A minibinder against a Corynebacterium ABC transporter ATPase

The starting design is an 89-residue minibinder of three helices and a strand, set against the ATPase component of a Corynebacterium ABC transporter. Its strand pairs with target strands on either side, while two helices and the opening loop lie against the adjoining surface. The structures and binding effects described here, however plausible, are computed rather than measured.

Target sequence, possibly a single domain: MVPDAAWRAQFGLDPEEHPLDLSQRELRLAQFAAELASEPAVLLVDEPDVGLDLAGRVLFHRGLAEFLRRGGALLLSCHDEGFVAEVREYAVVQEYRMENVITW

Starting binder: SASSPILSRISAPYLPQVIEIVRRIRDRMRAEGASPRVIRGLEEIIRALERRAREIAEGRLSPEEVAKQVASSRSGGRVFLLLRPRYRQ

The two are predicted to dock like this:
């Protein structure tokens, strides 16, 4: 089990400071830390590249890699081919495409 | 424990495809020896998606609500299964 405080420390977040003025990167990483600390069997990630600078993106990949190492399953929705290529550095990616649907 | 906010963002026209994709992922992970906890998590996701599909079929979302979901949806994205680290050892 990895508690929220340990995930936040890994992401460089100050547990004493207040969230009055967290940057966008800090907000995104804090939300991610909370998700990881809940220890889901399956992690759902929607467009993970949105709202992250390069430093935040590196830290986000570290969290994803650790989640996978602990035996979790990852479902990822991502249009950014660069982000997916980075994921392939630490994981086998199986891609499933959705076909466009017009209607109801 | 699956996140329901992400599941609620999947627009109605894509629900059948997403359900099928998650079923295939579950079957593959079961065949590859994924833990029972992971398999149950995938099954919970499938059940939540099926529940939403039933709610739409029963008229709990109006056609206008469905059209809004499609217009704002990012459902054209890819769904990926990230398995074990590609290493080895």

Binder residues 79 to 83 form backbone hydrogen bonds with target L74 and L76 on one side and V92, Q94 and Y96 on the other. The binder's first helix rests on target Y96 and the loop from M98 to V101, and its second covers target V42 and L44. Each round makes changes to the best binder so far, called the reference.

In round 1, the predicted effect of Y14T/L81E on binding is strongly unfavorable. Binder Y14 originally lies against target M98, N100 and V101, and binder L81 pairs with the backbone of target Q94. The variant cannot be placed reliably. Losing a ring and putting a charge among nonpolar strand residues are both possible causes.

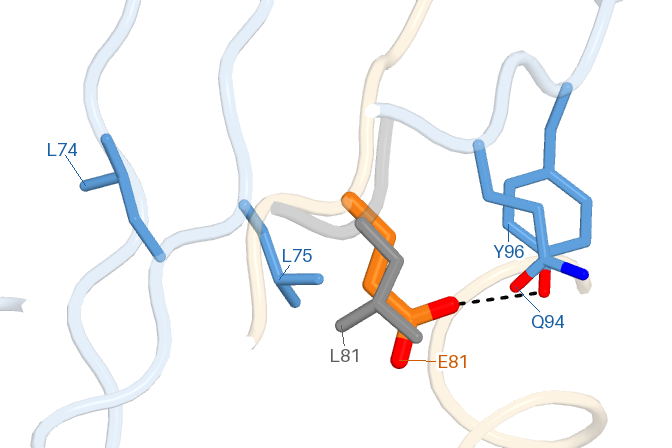
L81E beside target L74, L75, Q94 and Y96, with the old side chain gray, the new one orange and the target blue. These views use one predicted model apiece and draw its polar contacts as dashes; only those that persist from model to model count as bonds in the text.

In round 2, the G41M/L42W/F80I variant is predicted to bind far less tightly than the reference. No dependable pose emerges. Larger side chains at binder 41 and 42 may crowd target V42, while isoleucine may fail to cover target L76, V84, V93 and E95 as the phenylalanine does.

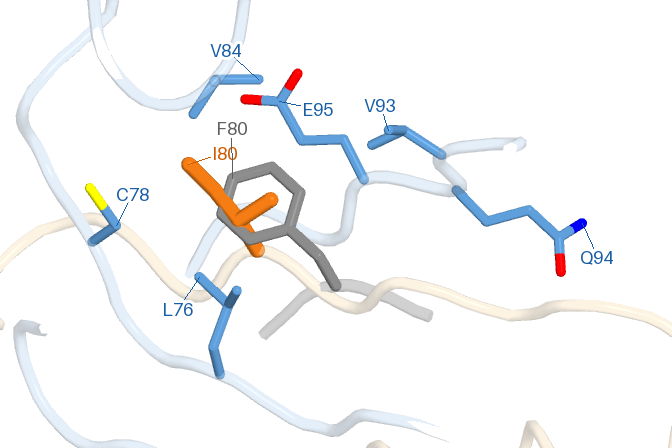
F80I with target L76, V84, V93 and E95.

In round 3, L81Y/P85A is expected to raise affinity, and the variant becomes the reference. The pose shifts, with the binder strand slipping by one residue. Binder Y81 gives up the backbone pairing with target Q94 and takes over the former role of F80, bonding to the backbone of target L76 and covering L76, V84, V93 and E95. A ring with a polar tip plausibly suits this nonpolar patch with its charged rim. Binder A85 settles against target L68, which the proline only grazes, so either change may drive the gain.

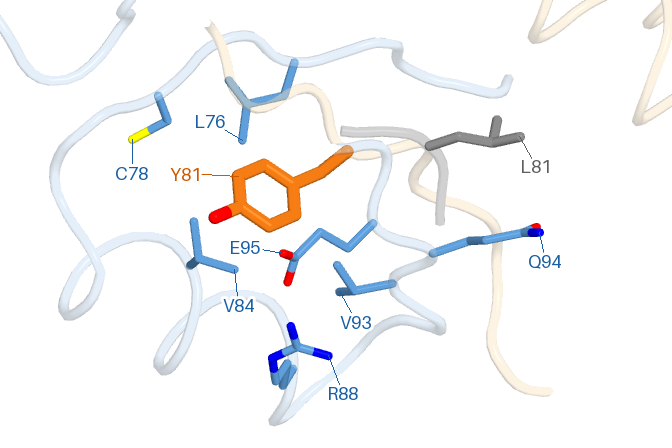
L81Y with target L76, V84, V93 and E95, the old binder superimposed on the new pose.

In round 4, the computed effect of E32R/I45Y is strongly unfavorable. In the reference, binder E32 only brushes target Q94, whereas binder I45 sits against target V42 and L44. Tyrosine may be too bulky there, though the variant yields no trustworthy structure to show it.

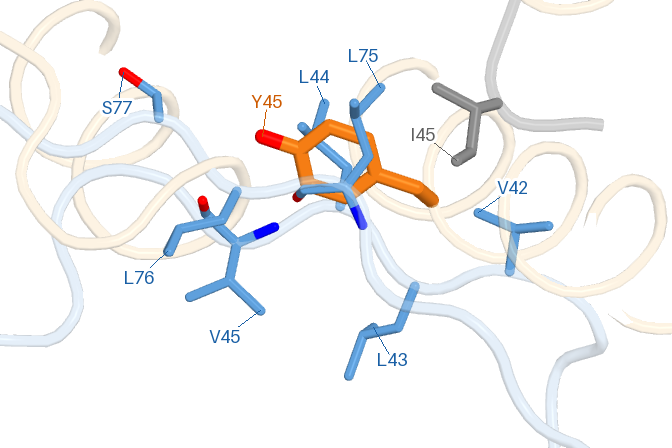
I45Y placed on the earlier pose, near target V42, L44 and L75.

In round 5, the P16I/R24Q/Y81W variant is modelled as binding less tightly than the reference. Tryptophan keeps the tyrosine's partners, binder 16 makes no lasting contact either way, and binder 24 loses only a glancing touch on target M98. Farther off, binder L7 leaves target Q31 and F32. The local contacts do not explain the decline.

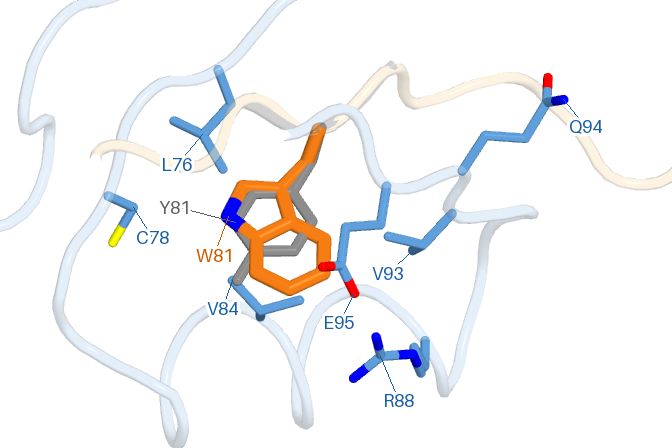
Y81W with target L76, V84, V93 and E95.

In round 6, L7F/I25W/R74H is expected to lower affinity sharply. Binder L7 fits against target Q31, F32, E35 and V45 in the reference, and binder I25 against target L75 and Y96, while binder R74 has no regular partner. The variant finds no convincing placement, perhaps because rings overfill sites suited to aliphatic side chains.

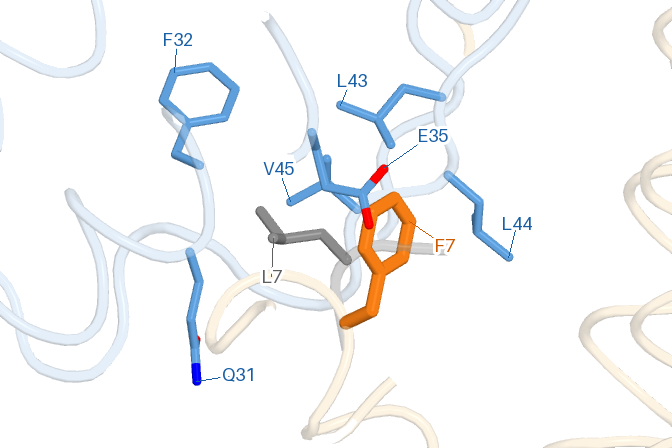
L7F placed on the earlier pose, near target Q31, F32, E35 and V45.

In round 7, the predicted effect of G76P/V79N/L83I is favorable, and all three changes are carried forward. Binder N79 keeps the valine's contacts with target E95 and R97 and adds a hydrogen bond to E95, suggesting that a neutral amide suits these charged neighbors. Binder I83 occupies the same hydrophobic site as the leucine, formed by target L68, L74, L76, V87 and V93. Binder P76 comes into light contact around target D46 and E47. Their shares of the gain cannot be separated.

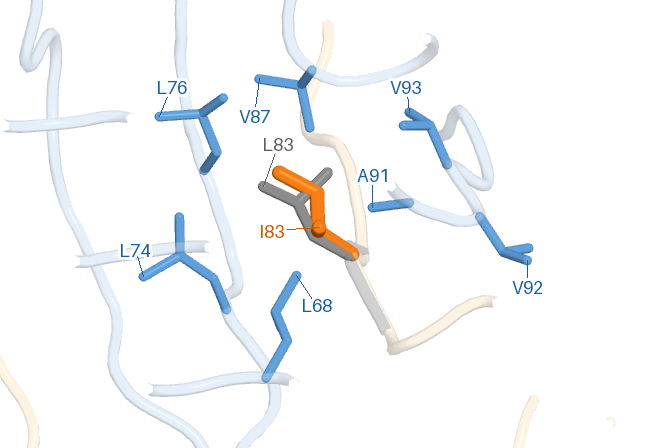
L83I among target L68, L74, L76, V87 and V93.

In round 8, the I10R/R24I variant is predicted to bind less tightly than the reference. Binder I24 lies closer against target V101 than the arginine does, but binder R10 loses the isoleucine's contact with target D46, and the opening loop rearranges. Placing a positive charge near an acid does not ensure a salt bridge.

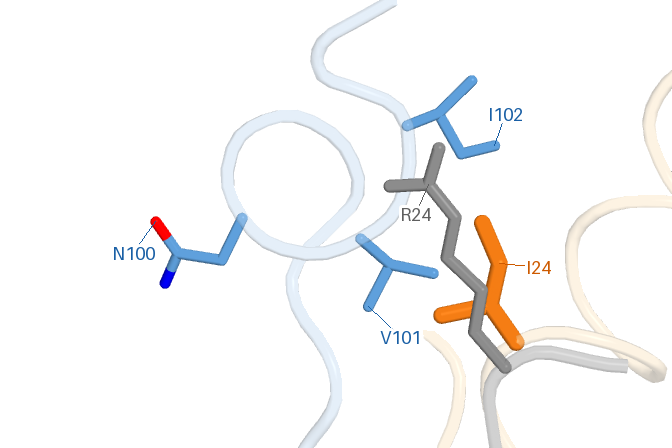
R24I beside target N100, V101 and I102.

In round 9, R28W/Y81I is expected to lower affinity. Binder 28 trades target Y96 for Q94, and the pose shifts. Binder I81 only skims target L76 and E95, losing the tyrosine's backbone bond and its hold on target V84 and V93. A short, branched side chain seems unable to span this patch.

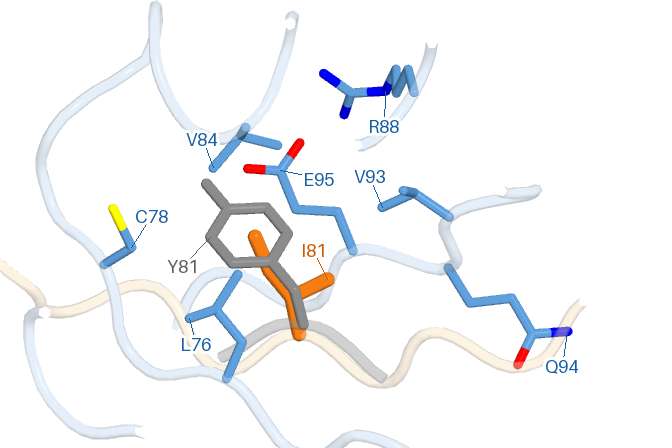
Y81I with target L76, V84, V93 and E95.

In round 10, the computed effect of R37V/N79K/R86W is unfavorable. Binder K79 forms salt bridges with target E81 and E95, but also sits near the positive target R97. Meanwhile the binder loses the hydrogen bonds from R37 to the backbone of target G71, and from R86 to that of target R88, E89 and A91. These losses and the repulsion may outweigh the new bridges.

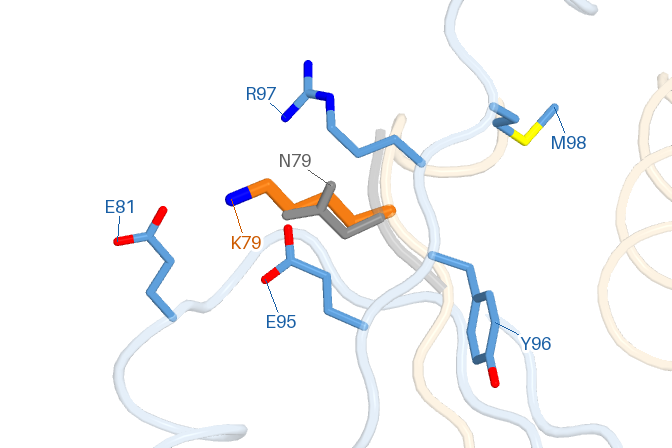
N79K beside target E81, E95 and R97.

In round 11, the S3N/P13N/R24E variant is predicted to bind more tightly than the reference, and replaces it. Where the proline has no stable contact, binder N13 hydrogen-bonds to target N100 and rests on V101. Nearby, binder Y14 gains contact with target M98, and binder Q17 bonds to the backbone of target E99. Binder 3 stays free, and binder 24 merely moves its light touch to target Y96. The contacts point to N13, although no variant tests it alone.

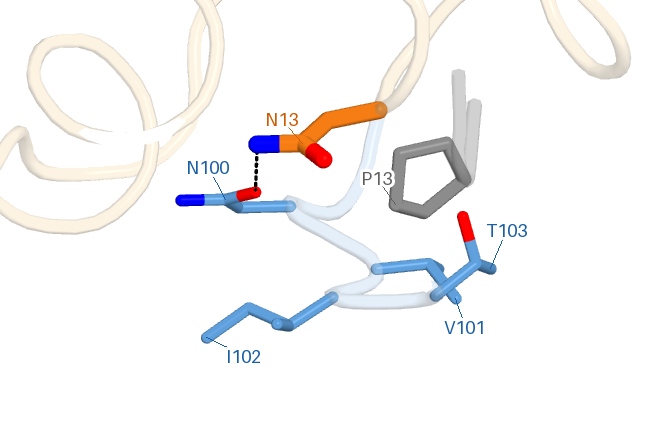
P13N beside target N100 and V101, the old binder superimposed on the new pose.

In round 12, R37M/F80W/R86V is expected to lower affinity greatly. In the reference, binder F80 nestles among target L44, L75, L76, S77 and M98 and pairs with the backbone of target Y96. Tryptophan retains only M98, suggesting that it is too large for the site. The two arginines' bonds to the target backbone disappear as well.

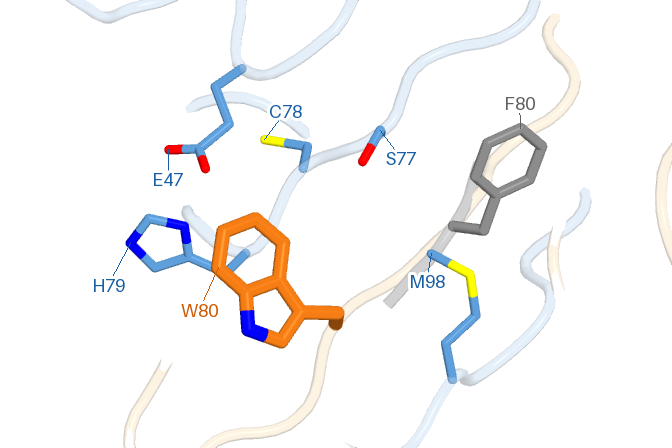
F80W near target S77, H79 and M98, the old binder superimposed on the new pose.

In round 13, the predicted effect of P5Q/R78V is strongly unfavorable. Binder R78 forms salt bridges with target D46 and E47 and lies along H79 and M98. Valine has neither the charge nor the reach, and makes only faint contacts. Binder 5 loses just a marginal touch on target Q31, so the missing bridges are the likelier cause.

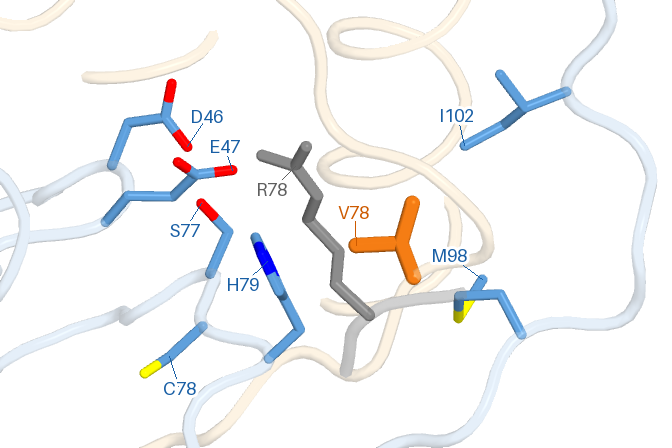
R78V with target D46, E47, H79 and M98.

In round 14, the R78L/R84K/R86Y variant is modelled as binding far less tightly than the reference. Its pose is uncertain. The changes remove the charge facing target D46 and E47, and replace the arginines that bond to target Q94 and to the backbone of R88 and E89. Polar anchoring probably suffers at both ends of the binder strand.

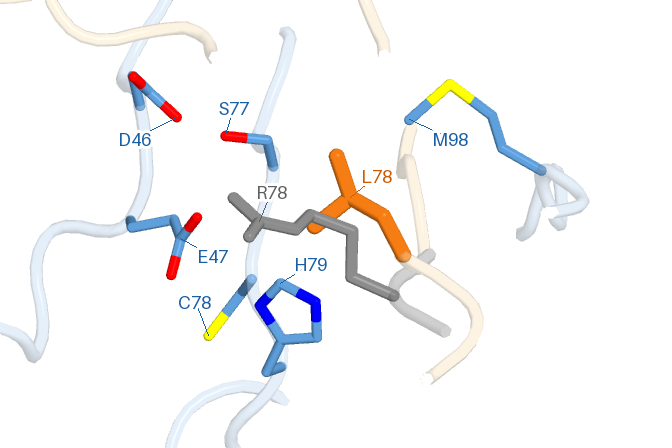
R78L with target D46, E47, H79 and M98.

In round 15, S8I/Q17Y/S75N is expected to lower affinity substantially. Binder I8 gains packing against target L44 and D46, and binder N75 bonds to target H79. Binder Y17, however, loses the glutamine's bond to the backbone of target E99 and scarcely reaches M98, while binder I21 and R28 lose contacts with target Y96. Loosening the first helix may cost more than the loops gain.

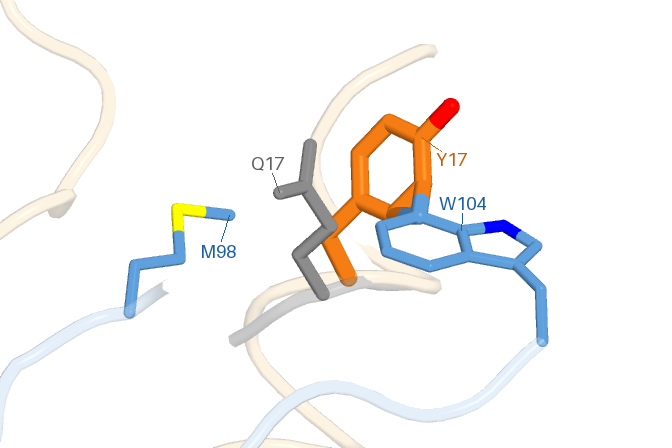
Q17Y near target M98 and W104, the old binder superimposed on the new pose.

In round 16, the computed effect of I25S/S72A is unfavorable. Binder 25 exchanges packing against target Y96 for a hydrogen bond to it, and binder I45 loses touch with target L75. Binder 72 has no steady partner in either form. The new bond seems a poor substitute for buried nonpolar surface.

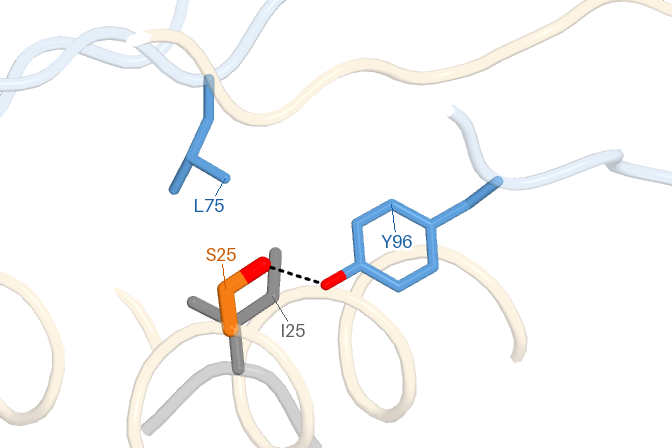
I25S beside target L75 and Y96.

The best design is therefore that of round 11, which carries S3N/P13N/R24E/G76P/V79N/L81Y/L83I/P85A. It is predicted to bind far better than the start, and its interface is modelled with confidence.

Final binder: SANSPILSRISANYLPQVIEIVREIRDRMRAEGASPRVIRGLEEIIRALERRAREIAEGRLSPEEVAKQVASSRSPGRNFYLIRARYRQ

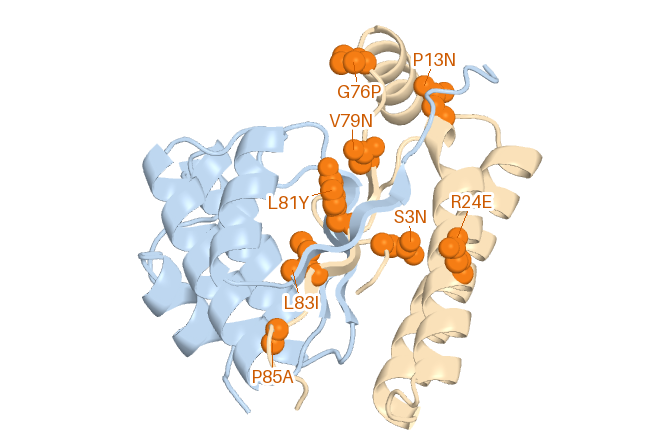
The final complex, with the target pale blue, the binder pale orange and side chains that differ from the start as orange spheres.

The predictions favor a binder whose strand, at positions 79 to 84, pairs with the target's backbone on both sides. Along it they favor a neutral amide at 79 for target E95, phenylalanine at 80 against target L44, L75 and M98, tyrosine at 81 over target L76, V84 and V93, and an aliphatic residue at 83 by target L74 and V87. Arginines flank the strand, with binder 78 meeting target D46 and E47 and binder 86 bonding to the target backbone, as binder R37 does from the second helix. Elsewhere on the helices, the favored side chains are amides at binder 13 and 17 for target N100 and E99, and medium-sized aliphatic groups at binder 25, 42 and 45.

The predictions disfavor larger rings at binder 7, 17, 25, 42, 45 or 80, replacing the tyrosine at 81, and giving up the anchoring arginines, even where new contacts appear elsewhere. Because every variant combines several changes, each of these preferences remains an inference.